Designing an antibody Fv against a ryegrass ubiquitin-like protein

How does an antibody hold a surface where long, charged side chains lie beside a tryptophan and stretches of exposed backbone? Charged and polar groups need partners when they give up their water, while an aromatic ring favors nonpolar company. That was the problem posed by a site, made mostly of loops, on a ubiquitin-like domain-containing protein from Lolium multiflorum.

The target sequence was: MSDRQRVKEEADDGLITIKVQDTDRFRVSYTMRKTDRLQALIDFYYARKPSVTRGSGRFLVDGARMQGWKTPADFNMEDGDEVDVFTDLVGGGGSTTACSMPEQPE

The starting Fv was: VH: QVQLVESGGGVVKPGGSLRVSCVVSGFTFSRYDMHWVRQAPGKGLEWVSSIDSFGGIINYAESVKGRFTISRDNAKNSLYLQMNSLRAEDTAVYYCARIDGEYGGLGQLDPWGQGTLVTVSS VL: QAVVTQPPSVSGAPGQRVIISCTGSGSNLGASSPVHWYQQLPGTAPKLLIYGDNERPSGVPDRFSGSKSGTSASLAITGLQAEDEADYYCQSPIEDNVTVFGGGTKLTVL

In silico complex, binder last:
């Protein structure tokens, strides 16, 4: 009984592939250890989408805010799980909002 | 140039109230989480409170819960700490500090303001 | 702070190497918990010195270095200079926008 569970745990390399998607229908996958900091995934996203200002995205896991210093294990993430990125300050509806936000009475 | 300038410190009696402010410039304030950290005279740094970039997620040290209220006005580039029911042990220099890295980073604080002194004495 | 411990003081002669420790108790400073270091010169605000265990911000000399092993982190200062005389604090986040500081270490340059 315990030997089968021990072998299964030893064969687990702790790698998972995470699907990253944003509000612009941009999608990438990132493979990392469950024990590594999620900052690596955040940095990967910005490197792959240079049109987004670095740091302007909000990263969510199951609706919860994802801190870069936490790990996939901290969020109980599994292979194939998703991270949502919201870039509402730069991308999506921002351009139309910027045109329609005349808060200055001038 | 990133700047954080605190103001509103002063002398207040125990049980009194005071509001300190932090005005920021040189960065897009609405993209950064902000913290208050205090330092009693001759003592170490003590974390007080934090507020996320949108104002929806707020945290307090146990020592100030129910007495202090953090808030922000992103249109005015301003962070506030309303301090009520003040006690002698709240006497400190109050610093505002920015989380370095938009929307969280690794949780380091950079930069800090120069602080504003709050003295609670009778 | 109760959960993160620093020695209250350290000292060294000019040109020497000093190490300032930062040790977590219980579940604090786990393998993924980052440690950040701040220098506070007399009469000034704290300044970020090291972040993410071992990264130096622009403008910080390479004689300042950080490391982390298990629940313990270290700040090393080599080539000690008189202007390094300051208080040094470690800091680590414990939850989203919740953090703790060590009690601080006074460095004296002899």
């Amino acid at each position: 009984m315990s030997d089968r569970q021990r072998v299964k745990e030893e064969a687990d390399d702790g790698l998972i592939t995470i699907k990253v998607q944003d509000t612009d229908r941009f999608r990438v996958s990132y493979t990392m250890r469950k024990t590594d900091r999620l900052q690596a995934l955040i940095d990967f996203y910005y490197a792959r989408k240079p049109s987004v200002t670095r740091g302007s995205g909000r990263f969510l896991v199951d609706g919860a805010r994802m801190q870069g210093w936490k790990t996939p294990a901290d969020f109980n993430m599994e292979d194939g799980d998703e991270v949502d990125v919201f870039t509402d300050l730069v991308g999506g509806g921002g351009s139309t909002t910027a045109c329609s936000m005349p808060e200055q009475p001038e | 140039q990133v700047q954080l300038v605190e103001s509103g410190g002063g002398v207040v009696k125990p049980g009194g109230s005071l509001r300190v402010s932090c005005v920021v410039s040189g960065f897009t304030f609405s993209r950064y989480d902000m913290h208050w950290v205090r330092q009693a005279p001759g003592k170490g740094l003590e974390w007080v409170s934090s507020i996320d970039s949108f104002g929806g997620i707020i945290n307090y040290a146990e020592s100030v819960k129910g007495r202090f209220t953090i808030s922000r006005d992103n249109a005015k580039n301003s962070l506030y700490l309303q301090m009520n029911s003040l006690r002698a042990e709240d006497t400190a220099v109050y610093y505002c500090a920015r989380i370095d890295g938009e929307y969280g980073g690794l949780g380091q604080l950079d930069p800090w303001g120069q602080g504003t002194l709050v003295t609670v004495s009778s | 702070q109760a959960v993160v411990t620093q020695p209250p003081s350290v000292s060294g002669a000019p040109g020497q190497r000093v190490i300032i420790s930062c040790t977590g108790s219980g579940s604090n400073l786990g393998a993924s918990s980052p440690v950040h270091w701040y220098q506070q010169l007399p009469g000034t605000a704290p300044k970020l010195l090291i972040y993410g265990d071992n990264e130096r911000p622009s403008g910080v000399p390479d004689r300042f270095s950080g490391s982390k092993s298990g629940t313990s982190a270290s700040l090393a200062i080599t080539g000690l200079q008189a202007e390094d005389e300051a208080d040094y604090y470690c800091q680590s986040p414990i939850e989203d926008n919740v953090t703790v500081f060590g009690g601080g270490t006074k460095l004296t340059v002899l």

Every structure and every effect on binding here was a computer model's prediction, not a measurement. Residues are numbered sequentially along each chain, not by an antibody scheme, and those labelled VH or VL belong to the binder.

At the start, VH D33, VH D52 and VL D96 formed salt bridges with target R65, while VL D53 paired with target R37 and VL E95 with target K70. VH L106, VL P34 and VL P93 lay against target W69. A script chose the substitutions, and each variant was built from and compared with the reference, the best design up to that point.

1. VL P34->V, in CDR-L1, was predicted to bind more weakly than the starting design. The proline had rested against target W69. With valine, the complex could not be placed reliably, so there were no new contacts to read. Both side chains are small and nonpolar, which suggests that the proline ring's shape, or its restraint on the loop, mattered.

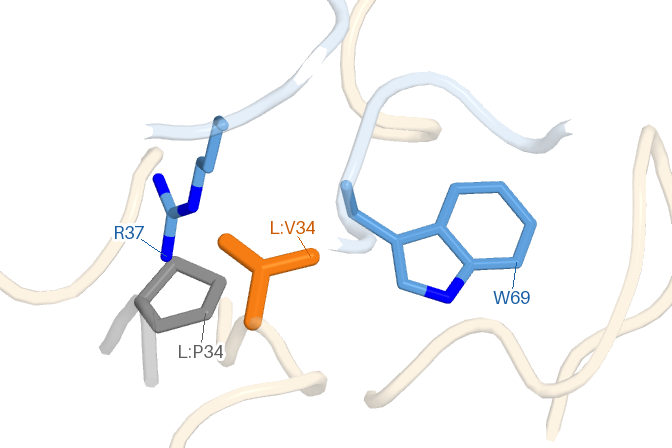
VL P34->V is shown with target R37 and W69, the old side chain in gray, the new one in orange and target residues in blue. In every panel, a dashed line is a polar contact in that particular model; only those that persist from model to model count as bonds in the text.

2. VH D33->W, in CDR-H1, scored far below the reference. The aspartate had formed a salt bridge with target R65, and the variant gave no trustworthy binding arrangement. Tryptophan removed the negative charge and added a bulky ring, and either change could have been responsible.

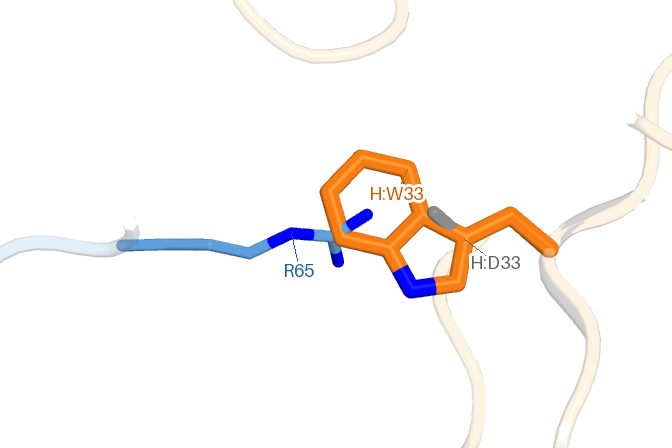
VH D33->W appears beside target R65, with the variant laid onto the earlier design's pose.

3. In CDR-L2, VL G52->R was predicted to be severely damaging. The glycine had only grazed target R37, and the variant's position on the target was uncertain. An arginine's broad, charged tip may have been hard to accommodate there, though no reliable contacts were available to confirm that.

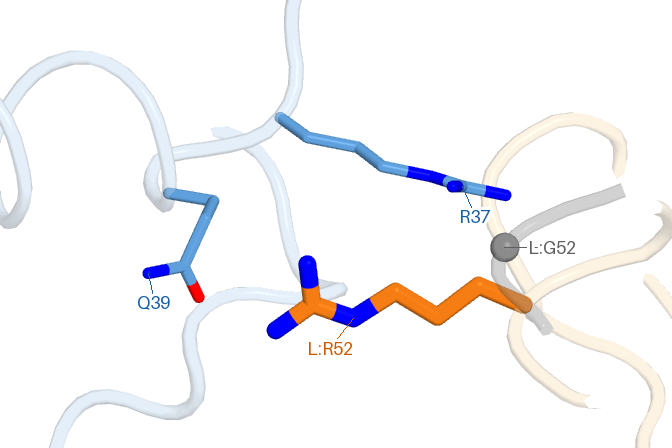
VL G52->R is shown with target R37 and Q39.

4. With VL G30->K, in CDR-L1, the Fv was predicted to bind more tightly. The glycine had made no consistent contact, whereas the lysine reached target D74 and formed a salt bridge. Its long, positive side chain probably helped by engaging an acid the binder had left unused. This variant became the reference.

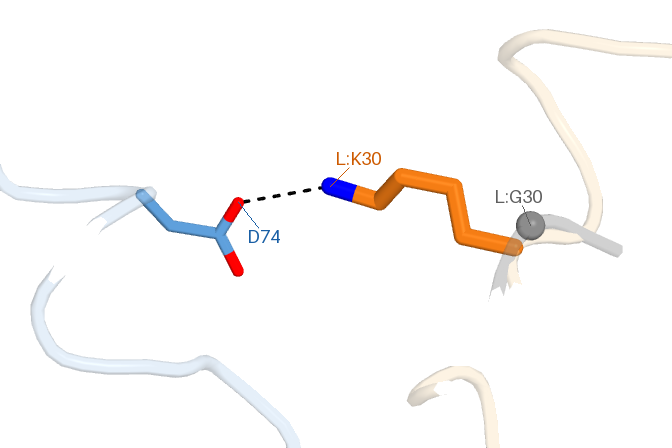
VL G30->K is shown with target D74.

5. VL G52->K, back in CDR-L2, was predicted to be tolerated, scoring about level with the reference, and was not kept. Like the glycine, the lysine only brushed target R37, while VH L106 gained packing against target G68. Positive charge or length alone therefore could not readily explain the arginine result. Side-chain shape may have mattered, but the reference had also changed between the two variants.

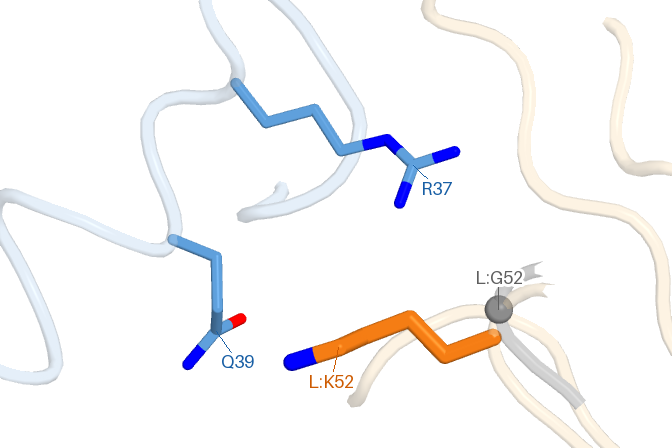
VL G52->K is drawn alongside target R37 and Q39.

6. VL D96->K, in CDR-L3, was predicted to bind far worse. The aspartate had paired with target R65 and had both hydrogen-bonded to and packed against target Q67. No dependable pose emerged for the lysine variant. A plausible cause was repulsion, since the substitution put a positive charge where the binder faced an arginine.

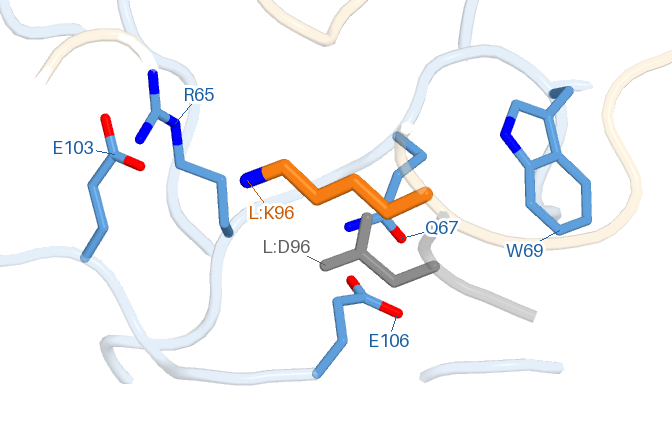
VL D96->K is shown with target R65, Q67, W69, E103 and E106.

7. The CDR-L1 substitution VL S33->E scored below the reference. The serine's backbone had hydrogen-bonded to target R37, while the glutamate lost that bond and lay against target W69 instead. An acid near an arginine did not automatically produce a salt bridge, and trading a backbone bond for contact with an aromatic ring was apparently a poor exchange.

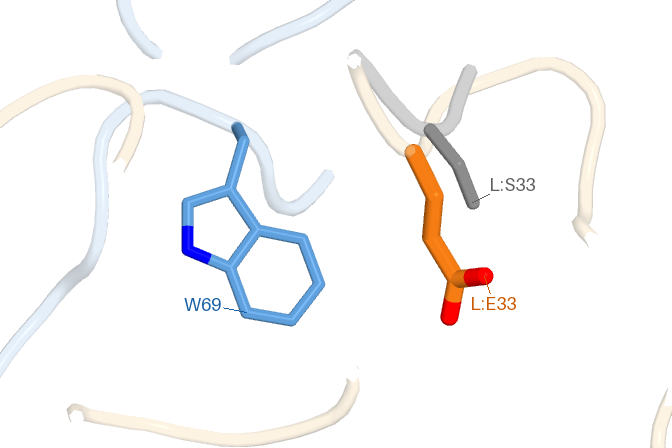
VL S33->E is shown beside target W69.

8. VH Y103->K, in CDR-H3, was predicted to be advantageous. The tyrosine had lain across target S56, G57 and R58, but the lysine found no lasting partner. The pose shifted, and the backbone of VH G105 gained hydrogen bonds with the backbones of target G68 and W69. The benefit thus seemed indirect: replacing the ring may have let the loop settle against the target's main chain. The substitution joined VL K30 in the new reference.

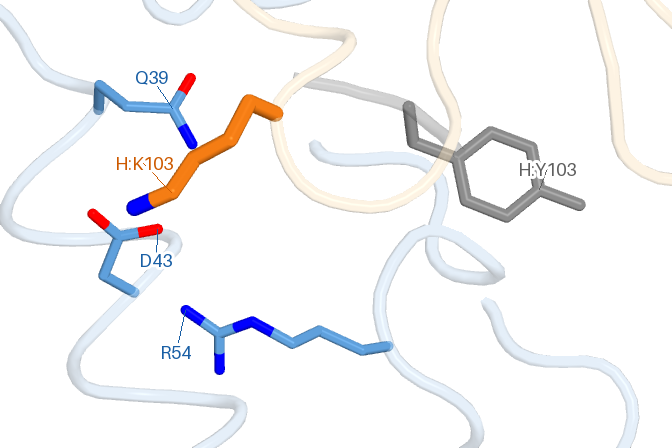
VH Y103->K appears with target Q39, D43 and R54, with the old binder laid onto the new pose.

9. At the next position in CDR-H3, VH G104->Y was predicted to bind more weakly. The glycine had no regular contact with the target. In a shifted pose, the tyrosine skimmed target Q39, I42, G57, R58, F59, M66 and G68 without packing firmly on any. The loop may have depended on glycine's small size or backbone freedom.

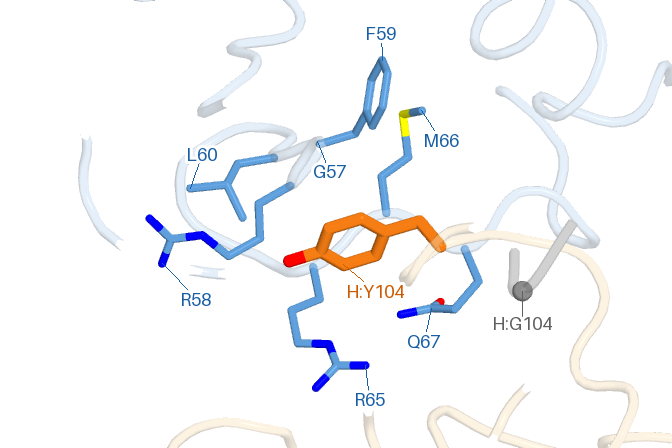
VH G104->Y appears with target G57 to L60 and R65 to Q67, with the old binder laid onto the new pose.

10. VH E102->K, also in CDR-H3, scored far below the reference. The glutamate had made only glancing contact with target R54. The lysine instead hydrogen-bonded to the backbone of E106, the target's last residue, and VL D96 lost its packing against target R65. The acid may have offered a longer-range attraction to this basic surface, but the contacts alone did not explain so large a drop.

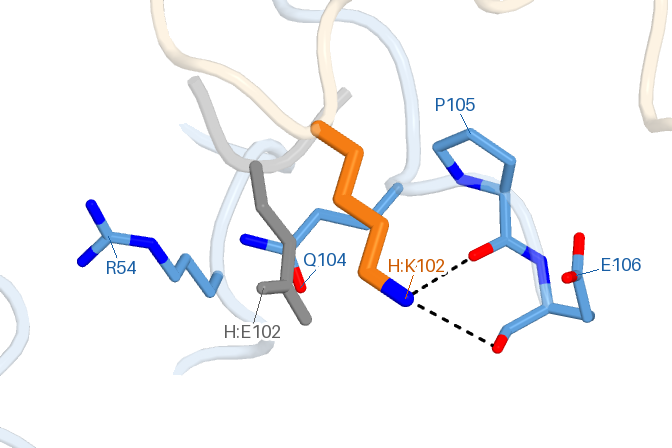
VH E102->K is shown with target R54, Q104, P105 and E106.

11. With VH D33->T, in CDR-H1, the Fv was predicted to bind far more weakly. Threonine lost the salt bridge to target R65 and made no stable contact of its own. As the pose moved, VH D52 also lost that arginine, and VH G105 lost its backbone bonds to target G68 and W69, although VL P34 gained packing on target R37. Since both a small and a large neutral residue fared badly here, the missing carboxylate was the likely common cause.

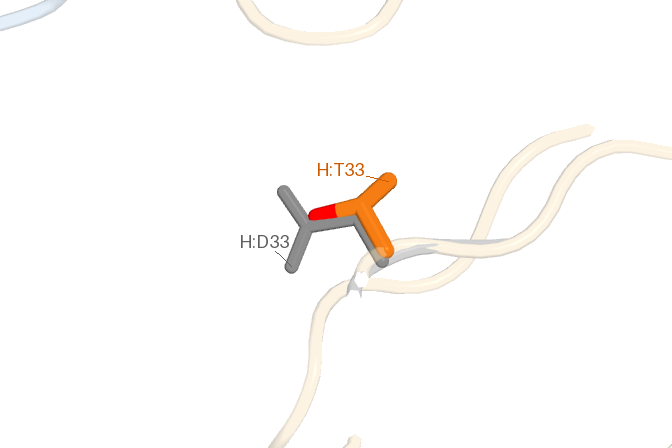
VH D33->T is shown with the old binder laid onto the new pose and no target residue near enough to draw.

12. VH I57->Y, in CDR-H2, scored about the same as the reference, which stayed in place. Isoleucine and tyrosine each made only marginal contact with target R65. Elsewhere, VH S53 gained a hydrogen bond to target R58 and VH F54 packed against target M101, with no evident net benefit. The position seemed peripheral enough to accept a larger residue.

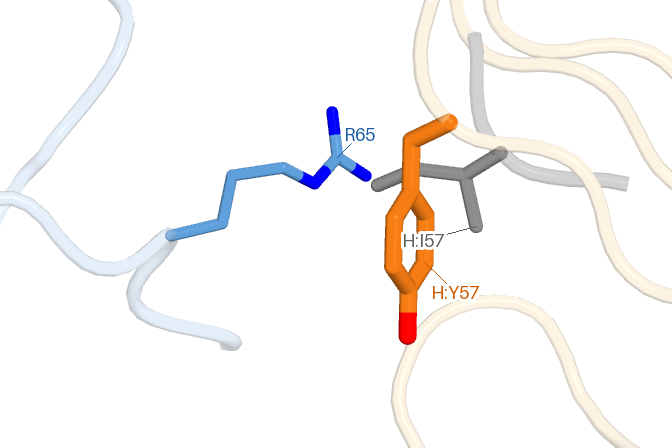
VH I57->Y is shown beside target R65.

13. VL D53->Q, in CDR-L2, was predicted to be severely damaging. The salt bridge with target R37 disappeared, and the glutamine held no contact in its place. The pose changed too, costing VH G105 its backbone bonds to target G68 and W69, and VH L106 its packing on target Q39. These losses on the other chain suggest that the aspartate helped orient the whole Fv.

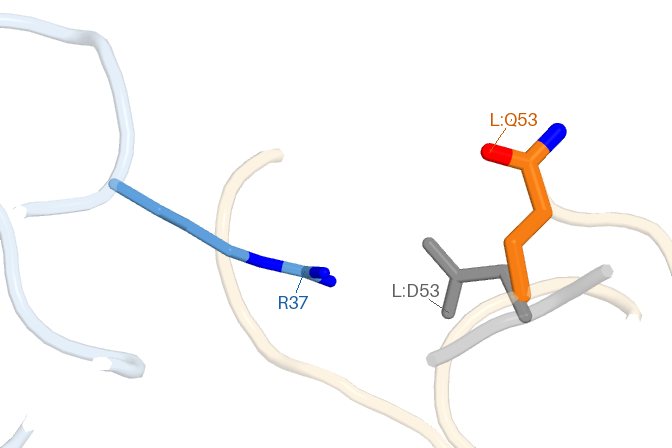
VL D53->Q is shown with target R37.

14. In CDR-H3, VH G105->D was predicted to bind better. The aspartate kept the glycine's main-chain bonds to target G68 and W69. It added a hydrogen bond to the backbone of target G68, a bond from its own backbone to target Q39, and packing against target Q67 and G68. Elsewhere, VH D52 gained a salt bridge with target R58, and VH F54 met target M101. A short hydrogen-bond acceptor probably suited the exposed backbone of this target loop. The substitution was carried forward into the reference.

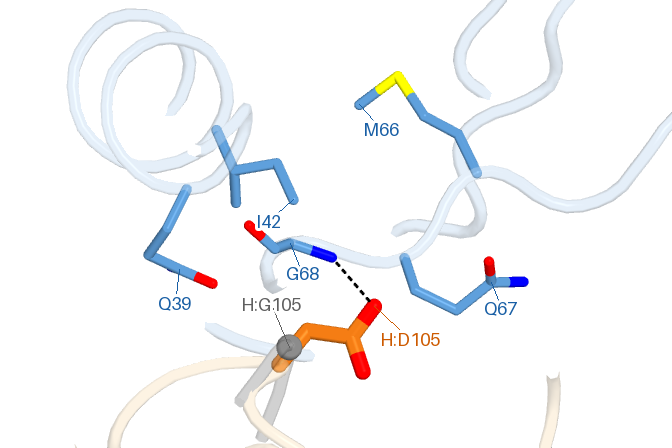
VH G105->D is shown with target Q39, I42, M66, Q67 and G68.

15. VH L106->W, its neighbor in CDR-H3, scored far below the new reference. The leucine had packed against target Q39 and W69, and tryptophan reached both of those and target R37 as well. However, the pose shifted, VH D52 lost its salt bridges with target R58 and R65, and VH F54 left target M101. The larger ring apparently won local contact at the expense of the fit elsewhere.

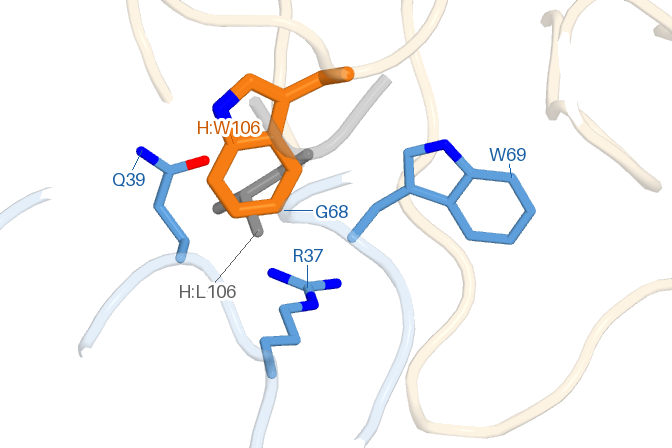
VH L106->W is shown with target R37, Q39, G68 and W69.

16. VL D53->N, in CDR-L2, was predicted to bind worse. The salt bridge with target R37 dwindled to a faint contact, and VH F54 lost target M101. VH R31 gained packing on target S56, and VL K68 no longer sat close to the like-charged target R37, but these changes did not compensate. Asparagine nearly matches aspartate in shape, so this result, together with the glutamine variant, pointed to a need for the charge.

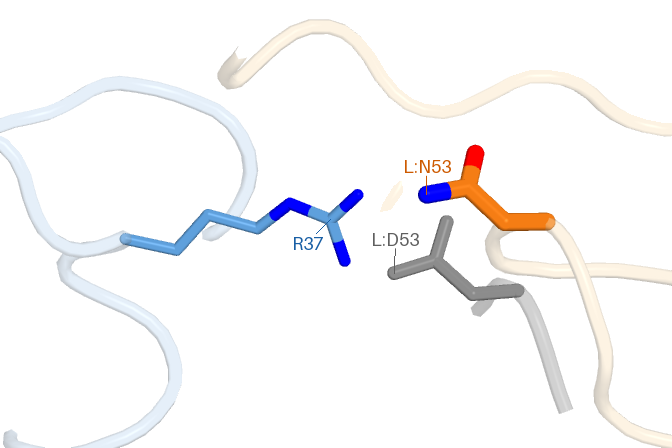
VL D53->N is drawn beside target R37.

17. The CDR-H2 substitution VH F54->Y left predicted binding essentially unchanged and was not adopted. Phenylalanine had rested on target M101, whereas the more polar tyrosine lay against target R58 and Q104. VL P34 gained packing on target R37, while VH D52 lost its salt bridge with target R65. The gains and losses may have roughly cancelled.

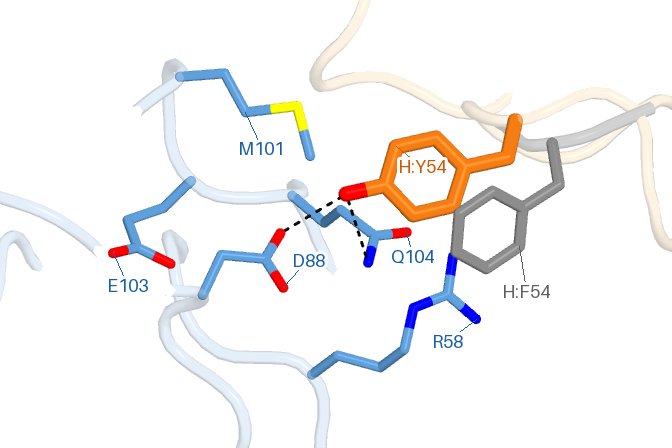
VH F54->Y is shown with target R58, D88, M101, E103 and Q104.

18. VL D96->Q, in CDR-L3, was predicted to be tolerated, scoring about even with the reference without replacing it. Glutamine packed against target R65 and Q67 but lacked the aspartate's salt bridge and hydrogen bond. In a shifted pose, VH D52 lost its salt bridges with target R58 and R65, while VH R31 gained packing on target S56 and VL P34 on target R37. Set beside the earlier lysine variant, this suggested that the position could lose its charge more easily than have it reversed.

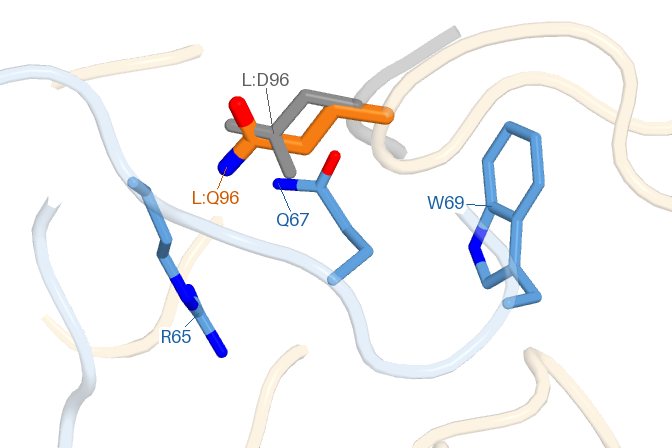
VL D96->Q is shown with target R65, Q67 and W69.

The best design overall was variant 14, which carried VL G30->K, VH Y103->K and VH G105->D. It was predicted to bind far better than the starting Fv, and its interface was modelled with confidence.

Its sequence was: VH: QVQLVESGGGVVKPGGSLRVSCVVSGFTFSRYDMHWVRQAPGKGLEWVSSIDSFGGIINYAESVKGRFTISRDNAKNSLYLQMNSLRAEDTAVYYCARIDGEKGDLGQLDPWGQGTLVTVSS VL: QAVVTQPPSVSGAPGQRVIISCTGSGSNLKASSPVHWYQQLPGTAPKLLIYGDNERPSGVPDRFSGSKSGTSASLAITGLQAEDEADYYCQSPIEDNVTVFGGGTKLTVL

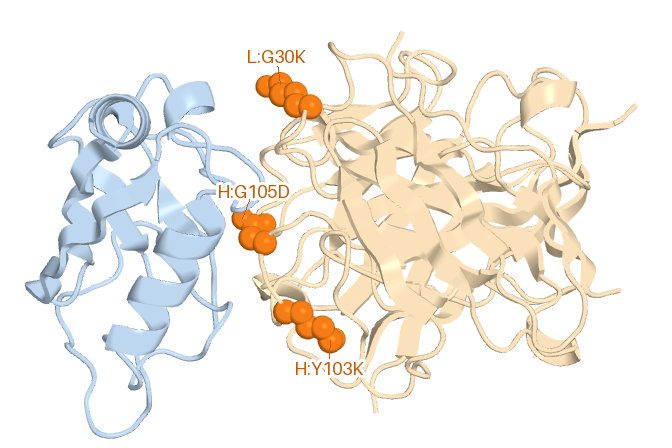
The whole final complex is shown with the target in pale blue, the binder in pale orange and the side chains that differ from the start as orange spheres.

So what did this target want from a binder? The predictions favored acids facing its arginines, most clearly VH D33 at target R65 and VL D53 at target R37, where every neutral replacement tried scored lower. VH D52 and VL D96 also paired with target R65, although the latter could give way to glutamine. Further charge pairs joined VL K30 to target D74, VL E95 to target K70 and VH R31 to target D88, but only the first was tested by substitution.

Around target W69, the predictions favored compact nonpolar residues, with proline preferred to valine at VL 34 and leucine to tryptophan at VH 106, alongside the untested VL P93. In CDR-H3, they favored lysine over tyrosine at VH 103, glycine at VH 104, and an aspartate at VH 105 whose backbone paired with that of target G68 and W69. The changes to avoid, on these predictions, were lysine in place of VH E102 or VL D96, arginine at VL 52, glutamate at VL 33, and large rings at VH 104 or VH 106, which reached more of the target but displaced the binder.